# Mutating a minibinder against ribosomal protein uL23

Target sequence: MISPVTTEKSERAQSVGKYTFLVSPDANKHQVARAVQDLYGVSPVAVRIMVRRGKSVRFGRVSGRRKSTKRAIVTLKAGDSISFLEG

Starting binder, a 94-residue minibinder: DRILRRIIRALERAARRNGDVALFILATVLRQVARRPGDRRPLRQFLRMIENYLDRKIKRIKKRKKKRSDDDRKLIRMLDSLRRDLRELMREIA

Predicted structure:
């Protein structure tokens, strides 16, 4: 189990204040930025939306109605951070 | 964990009903934090953050100048029920 994909390459990308969240399929980048401000008190400098296609599921005959998932990559200014762990 | 799943589903339902992206983000992150093995302090801290957000949201709805609709009243009760579930879960993991 390697929770950190924080090799030298990945770690540099994360150290620039980029955070990835799963968000509602209906969310747009402005709603995400507002939510981050409301929840964490920081203003993102950029929000990038990435849509990930839902996967087909099979149960014998199959009937895969898969919801797409949407991810938001939130970029914060240097000095700002989001912490789920205070401690 | 039955209480955790109930909370996540309720957050997502409330988010869809109100179009509240913050509630959906909270449910998504809760699912991720709850999967982490080991130390439960981050889970408890995150549950408290959710509770604080729900408190602020309920106050905001109650302070609106417009008459509350039946939908608003249902949302407030749903959020209150969520707060009770959050407190119960925090109690169980304390």
């Amino acid at each position: 189990m390697i929770s950190p994909v924080t090799t030298e390459k990945s770690e540099r990308a994360q150290s620039v204040g980029k955070y990835t969240f799963l968000v509602s399929p209906d969310a747009n980048k402005h709603q995400v930025a507002r939510a981050v401000q409301d929840l964490y008190g920081v203003s993102p400098v950029a929000v990038r939306i990435m849509v990930r296609r839902g996967k087909s599921v099979r149960f014998g005959r199959v009937s895969g109605r898969r919801k797409s998932t949407k991810r938001a990559i939130v970029t914060l200014k240097a000095g700002d951070s989001i912490s789920f762990l205070e401690g | 964990d039955r209480i955790l799943r109930r909370i996540i589903r309720a957050l997502e339902r409330a988010a869809r009903r109100n179009g509240d992206v913050a509630l959906f983000i909270l449910a998504t992150v809760l699912r991720q934090v709850a999967r982490r093995p080991g130390d439960r302090r981050p889970l408890r801290q995150f549950l408290r953050m959710i509770e604080n957000y729900l408190d602020r949201k309920i106050k905001r709805i109650k302070k609106r100048k417009k008459k509350r609709s039946d939908d608003d009243r249902k949302l407030i009760r749903m959020l209150d029920s969520l707060r009770r579930d959050l407190r119960e879960l925090m109690r169980e993991i304390a």

The target was large ribosomal subunit protein uL23 from the Parcubacteria group, possibly a single domain of it. The site took in a strand and loop from target Thr20 to Ala27, a helical stretch from Gln31 to Tyr40, and Phe84, Leu85 and Gly87 near the C-terminus. All structures and binding changes described here were predicted by computation, not observed in experiments.

In each round, a script mutated the incumbent, meaning the best binder so far, and the variant was compared with it. The first incumbent was the starting binder, which could not be placed on the target with confidence.

Round 1. Leu26 to Phe, in the binder's second helix, was combined with Pro42 to Phe, in its third. Neither original residue had contacts that could be assigned. In the modelled complex, the variant bound less favorably than the incumbent and was dropped. Its placement was also uncertain, so no contact could explain why the two aromatic rings did not help.

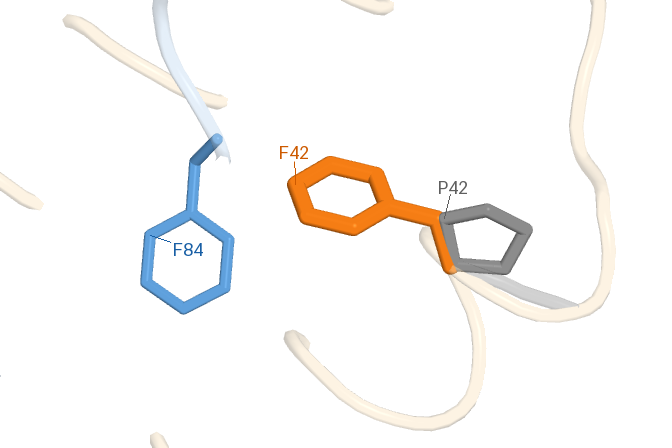
Pro42 to Phe near target Phe84, with the old side chain in gray, the new one in orange and target residues in blue. Throughout, dashed lines are the polar contacts of just the one model drawn; a bond that most other predictions lack is treated as absent in the text.

Round 2. Arg64 to Gln removed a positive charge from a binder loop with no known contacts. With this mutation in place, the binder was predicted to bind about as before, and the incumbent stayed. There was still no dependable binding mode to interpret.

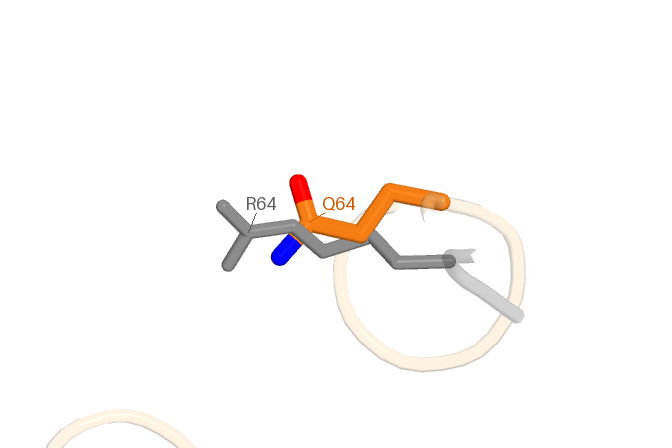
Arg64 to Gln, with no target residue close enough to be drawn.

Round 3. Three mutations came together in the still unplaced binder: Phe24 to Tyr in the second helix, Phe46 to Met in the third and Met90 to Ile in the fourth. The set appeared to boost predicted binding and became the incumbent. A defined interface emerged, with Tyr24 against target Val23 and Ser24, Met46 against target Phe84, and Ile90 making no lasting contact. Tyrosine's hydroxyl may suit that partly polar loop, and flexible methionine may mold to the target's ring, but no single mutation could be credited.

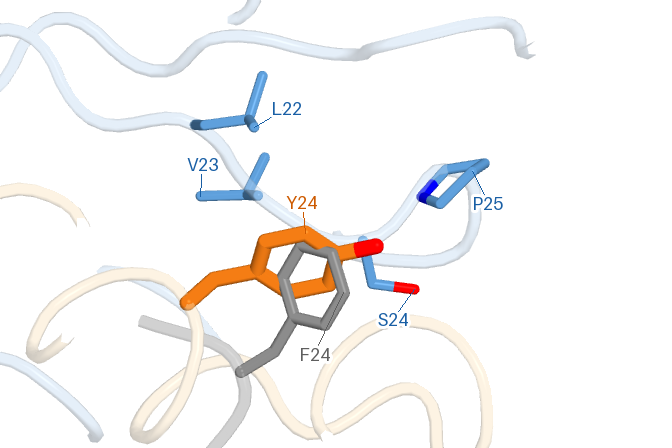
Phe24 to Tyr beside target Leu22, Val23, Ser24 and Pro25.

Round 4. Met49 to Thr and Tyr53 to Thr both altered the third helix. Met49 had rested on target Tyr40 and Phe84, and Tyr53 on target Leu39. The computed interaction was weakened, and the pair was discarded. The binder no longer had a reliable placement. Short, polar threonines probably covered this hydrophobic surface poorly, though the two effects could not be separated.

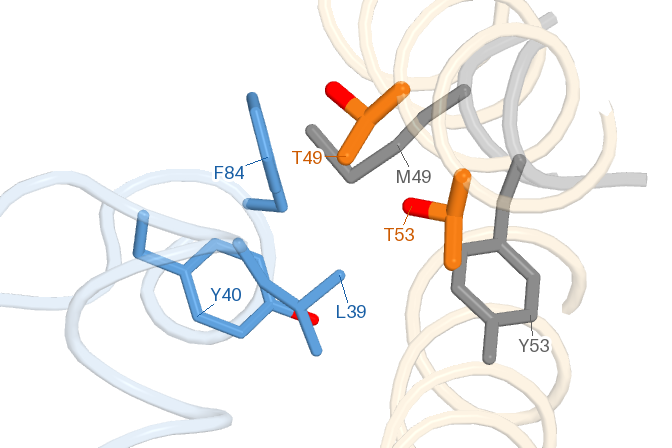
Met49 to Thr and Tyr53 to Thr, with target Leu39, Tyr40 and Phe84.

Round 5. Pro42 to Gln replaced a residue that only grazed target Phe84. Introducing it raised predicted binding, and the variant became the incumbent. Gln42 made no persistent target contact, so the contacts did not explain the gain. Glutamine restores the backbone NH that proline lacks and may have steadied the third helix.

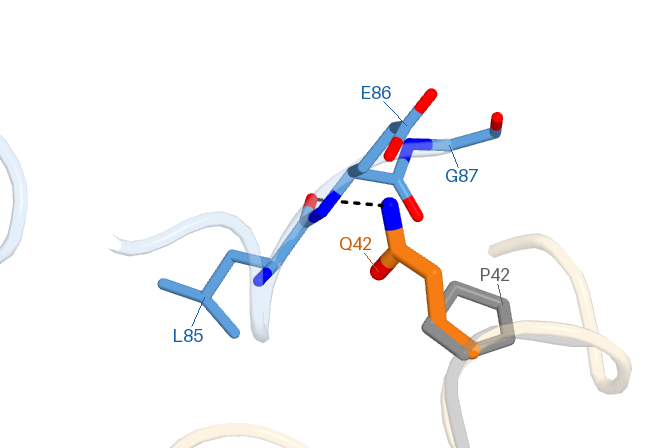
Pro42 to Gln near target Leu85, Glu86 and Gly87.

Round 6. Tyr24 to Leu was paired with Arg41 to Trp. Tyr24 had lain along target Leu22, Val23 and Ser24, while Arg41, in the third helix, had no regular partner on the target. Where both were made, predicted affinity fell sharply, and the incumbent stood. The binding mode became uncertain. Losing the ring, adding a bulky tryptophan, or both could have been responsible.

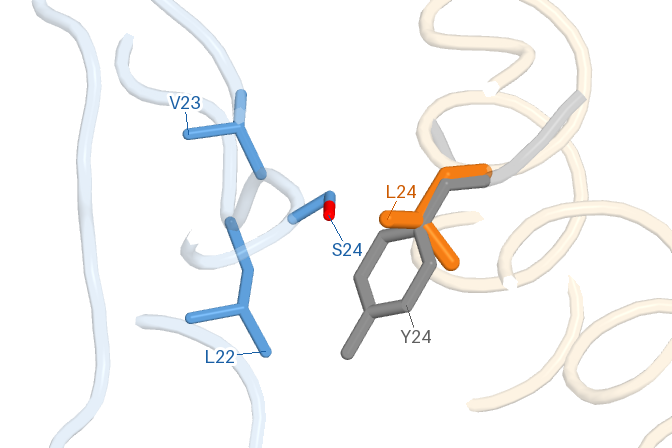
Tyr24 to Leu beside target Leu22, Val23 and Ser24.

Round 7. Ile25 to Thr came with Arg41 to Lys. Ile25, in the second helix, had nestled against target Phe21, Val23 and Leu39, whereas Arg41 had no stable contact. The modelled variant bound far less favorably and was rejected. It could not be positioned reliably. Since lysine kept the charge at 41, the likelier cause was a small, polar side chain in a greasy pocket, although neither mutation was tested alone.

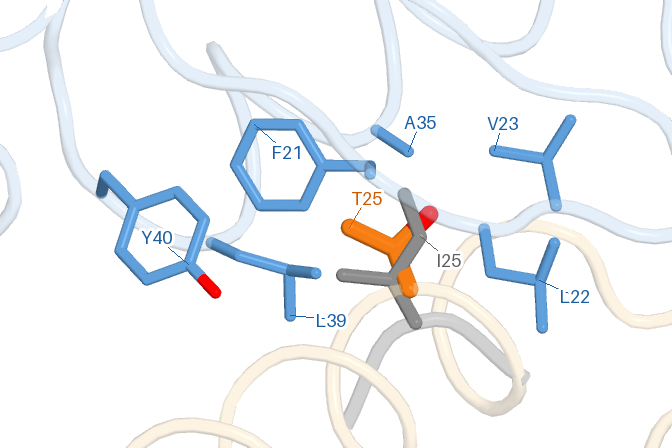
Ile25 to Thr among target Phe21, Val23, Ala35, Leu39 and Tyr40.

Round 8. Ile25 to Met changed the same residue, the one against target Phe21, Val23 and Leu39. With methionine there, the binder was expected to hold the target about as before, so isoleucine stayed. Met25 kept target Phe21 and Val23 and exchanged Leu39 for Val32. The pocket seemed to accept either hydrophobic shape.

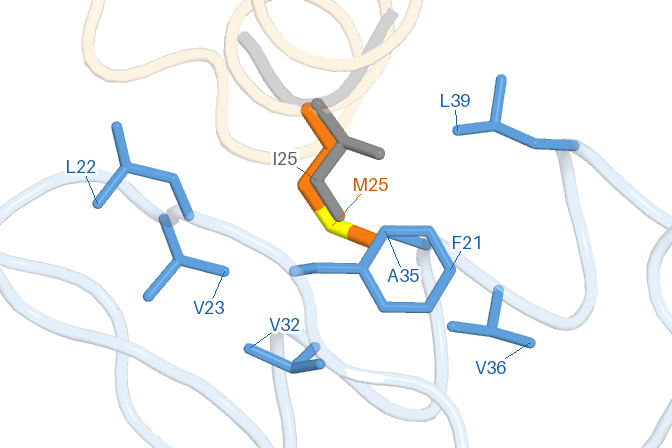
Ile25 to Met among target Phe21, Val23, Val32 and Leu39.

Round 9. Val29 to Thr put a hydroxyl in place of a methyl on a second-helix residue that had pressed on target Phe21. The mutation appeared to improve computed binding and was carried forward. Thr29 only brushed target Phe21, Tyr40 and Leu85. Elsewhere, binder Gln42 gained a hydrogen bond to the backbone of target Phe84, while binder Tyr24 lost touch with target Leu22. The benefit may have come from a small resettling of the interface.

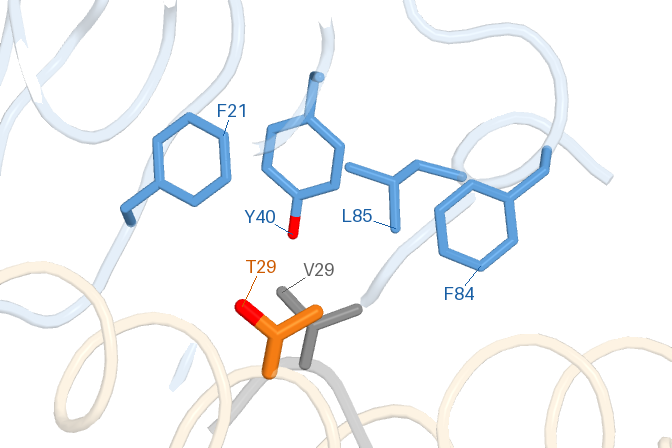
Val29 to Thr near target Phe21, Tyr40, Phe84 and Leu85.

Round 10. Gln32 to Arg, in the second helix, accompanied Tyr53 to Ala. Gln32 had no consistent contact, and Tyr53 had covered target Leu39. The predicted interaction was greatly weakened, and neither mutation was kept. Arg32 lay against target Leu85 and hydrogen-bonded to its backbone, and Ala53 still reached target Leu39, but the binder shifted. Binder Thr29 gained a hydrogen bond to target Tyr40, while binder Thr28 lost one to the backbone of target Leu22. Packing was traded too, with binder Ala22 leaving target Ala35 and binder Ile25 moving from target Val23 to Tyr40. The new contacts apparently did not repay the lost ones.

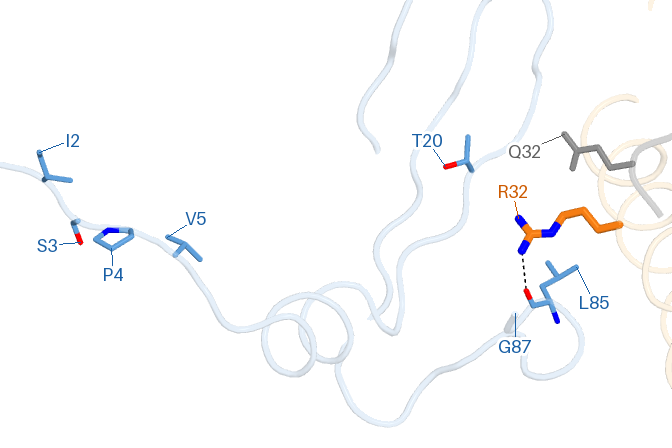
Gln32 to Arg near target Ile2, Pro4, Thr20 and Leu85.

Round 11. Arg36 to Asn changed a binder loop residue that had no steady hold on the target. Introducing it left predicted binding essentially intact, and arginine was retained. Asn36 found no partner either, suggesting that the charge mattered little in this design.

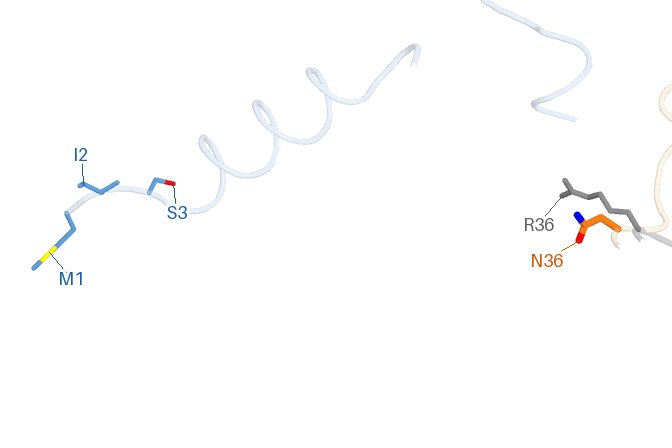
Arg36 to Asn near target Met1, Ile2 and Ser3.

Round 12. Ile25 to Val was combined with Met49 to Asp. Ile25 had contacted target Phe21, Val23 and Leu39, and Met49 target Tyr40 and Phe84. With both made, computed affinity dropped steeply, and the incumbent remained. No trustworthy placement survived. Valine may have underfilled its pocket, and a carboxylate is costly to bury against aromatic rings, but the share of each was unknown.

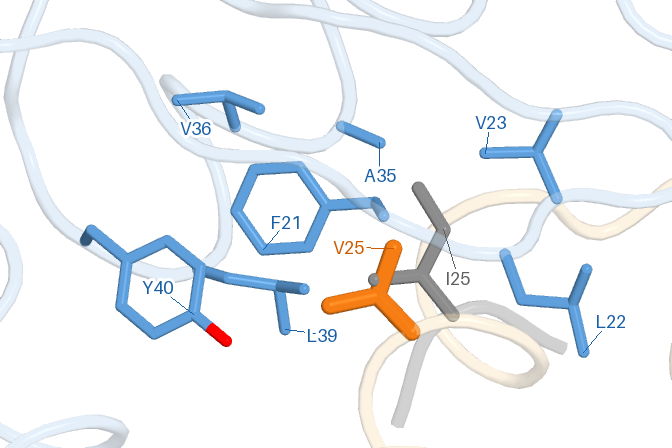
Ile25 to Val among target Phe21, Val23, Val36 and Leu39.

Round 13. Ala10 to Lys, in the first helix, joined Thr29 to Val and Gln32 to Asp. Of the old residues, only Thr29 had touched the target, lightly, at Phe21, Tyr40 and Leu85. In the model, the variant bound much less favorably and was set aside. Val29 now leaned on target Ile2, and neither new charge found a lasting partner. Binder Val21 gained contact with target Ala35, and binder Arg56 a hydrogen bond to the backbone of target Asp38. Undoing round 9 may have contributed, but the contacts did not account for so large a loss.

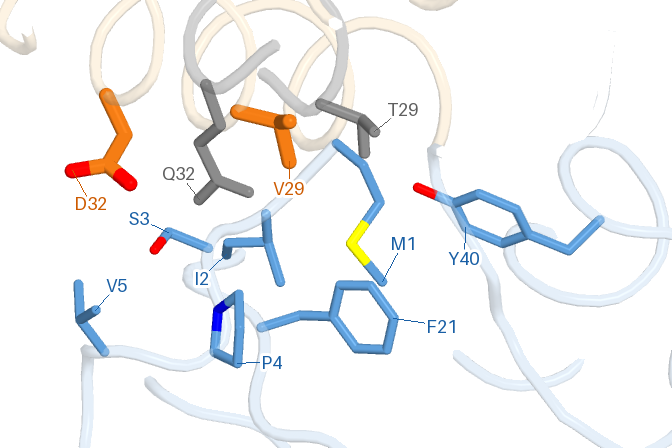
Thr29 to Val and Gln32 to Asp near target Ile2, Pro4, Phe21 and Tyr40.

Round 14. Tyr24 to Leu was now made alone, replacing the ring that lay on target Val23 and Ser24. The binder was then predicted to bind more loosely, so tyrosine stayed. Leu24 touched target Leu22, Val23 and Ser24, and binder Thr29 gained a hydrogen bond to target Tyr40. However, binder Ile25 lost its packing on target Val23, and binder Thr28 its packing on target Leu22. Tyrosine probably helped to seat its neighbors, and its removal may explain part of round 6.

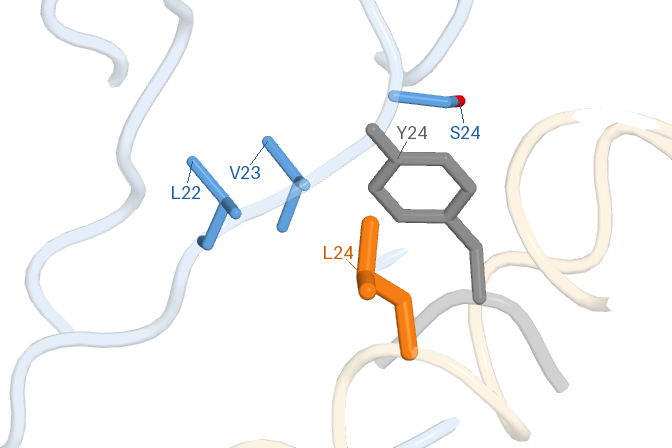
Tyr24 to Leu against target Leu22, Val23 and Ser24.

Round 15. Ile25 to Met returned, this time with Met49 to Val. Ile25 had sat against target Phe21, Val23 and Leu39, and Met49 against target Tyr40 and Phe84. The pair appeared to boost predicted binding and became the incumbent. Met25 again reached target Phe21, Val23 and Val32, Val49 kept only target Phe84, and binder Arg56 gained a hydrogen bond to the backbone of target Asp38. Compact, nonpolar valine may have let the third helix settle closer. Met25 alone had been neutral in an earlier design, which hinted at Val49 or the combination without settling the matter.

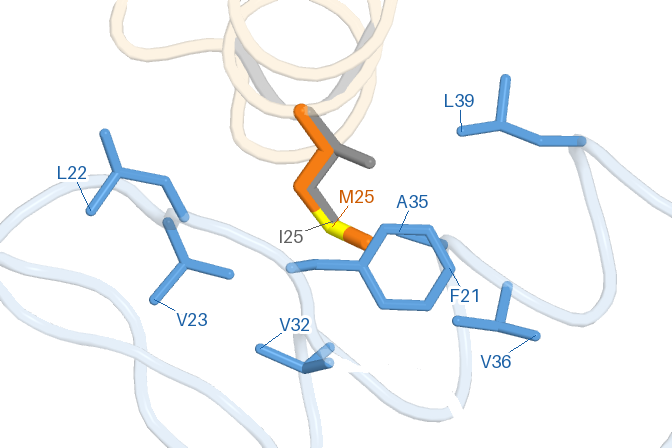
Ile25 to Met among target Phe21, Val23, Val32 and Ala35.

Round 16. Gln45 to Glu added a charge to a third-helix residue resting on target Phe84. The modelled interaction was preserved, and the incumbent was left unchanged. Glu45 made the same contact, probably through the methylene groups that both side chains share, leaving its tip free to face water.

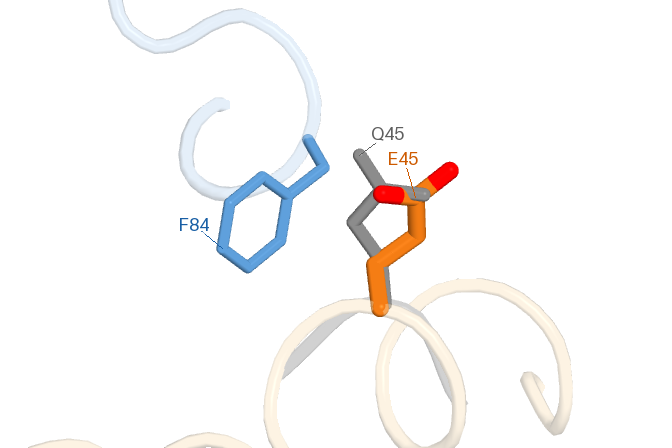
Gln45 to Glu beside target Phe84.

Round 17. Leu26 to Glu altered a second-helix residue packed against target Leu39. Introducing it lowered predicted binding, and leucine was kept. Glu26 still touched target Leu39, but a charged group probably made a poorer neighbor for that nonpolar side chain.

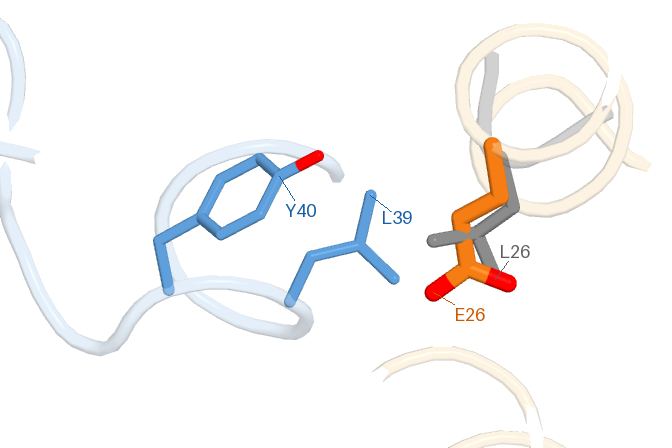
Leu26 to Glu beside target Leu39 and Tyr40.

Round 18. Met25 to Gln replaced the side chain lodged among target Phe21, Val23 and Val32. Where it was made, expected affinity fell heavily, and the variant was dropped. The binder lost its well-defined position. Glutamine is about as long as methionine, so the likely cost was burying a polar amide in a hydrophobic pocket.

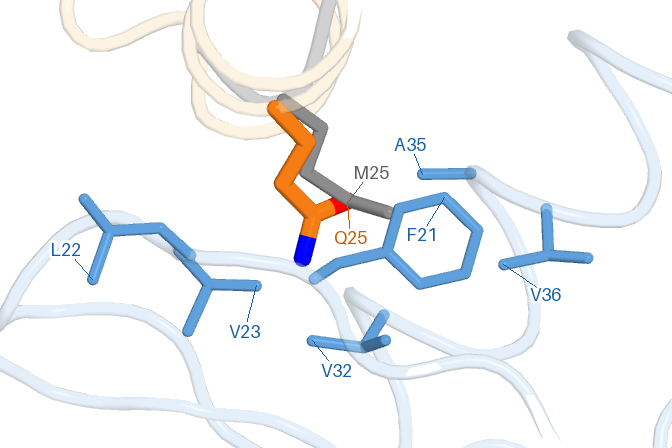
Met25 to Gln among target Phe21, Val23, Val32 and Val36.

Round 19. Val21 to Ile and Tyr24 to Arg, in the second helix, came with Arg56 to Lys, in the third. Val21 had touched target Ala27 and Gln31, Tyr24 had covered target Val23 and Ser24, and Arg56 had formed a salt bridge and a backbone hydrogen bond with target Asp38. The modelled variant bound far less favorably and was rejected. Ile21 kept its partners, but Arg24 only skimmed target Ser24 and Pro25, and Lys56 hardly reached target Asp38. Binder Thr29 gained packing on target Leu85, while binder Ala22 left target Ala35. Losing the ring and the Asp38 bonds probably both hurt, though neither was isolated here.

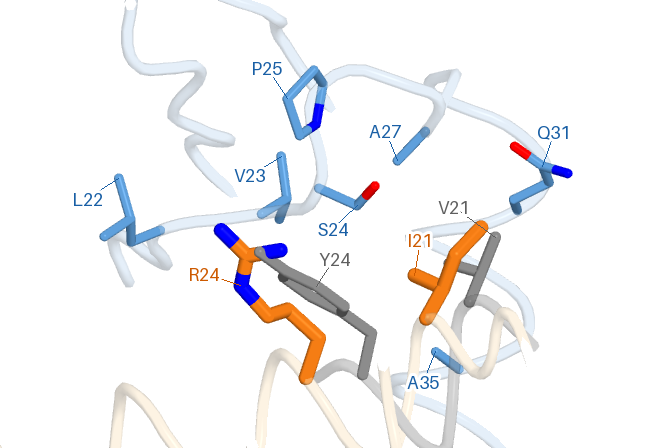
Val21 to Ile and Tyr24 to Arg near target Val23, Ser24, Pro25, Ala27 and Gln31.

The best design overall was the incumbent from round 15. It carried Phe24 to Tyr, Ile25 to Met, Val29 to Thr, Pro42 to Gln, Phe46 to Met, Met49 to Val and Met90 to Ile. It was predicted to bind far better than the start, with a confidently modelled interface.

Final binder: DRILRRIIRALERAARRNGDVALYMLATTLRQVARRPGDRRQLRQMLRVIENYLDRKIKRIKKRKKKRSDDDRKLIRMLDSLRRDLRELIREIA

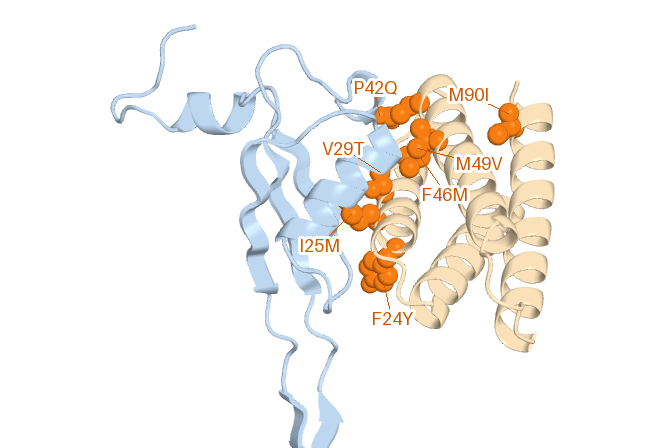
The whole final complex, with the target in pale blue, the binder in pale orange and the side chains that differ from the start as orange spheres.

Against this target, the predictions favored a largely hydrophobic face on the binder's second and third helices. Binder position 25 wanted Met or Ile against target Phe21 and Val23. Beside it, Tyr24 was preferred to leucine on target Val23 and Ser24, and Val21 and Ala22 met the target helix at Gln31 and Ala35. Binder Leu26 and Tyr53 covered target Leu39, while Gln42, Gln45, Met46 and Val49 gathered around target Phe84.

Polar contacts completed the modelled interface. Binder Thr28, Gln42 and Arg36 hydrogen-bonded to the backbones of target Leu22, Phe84 and Leu85, respectively, and binder Arg56 paired with target Asp38. Threonine was favored over valine at binder position 29, and glutamine over proline at 42, while positions 36 and 45 each tolerated a change of charge.

The clearest things to avoid in the predictions were a polar side chain at binder position 25, a negative charge at 26 and loss of the ring at 24. Polar residues at 49, small ones at 53 and lysine at 56 were also disfavored, but only in combination with other mutations, so those warnings were less certain.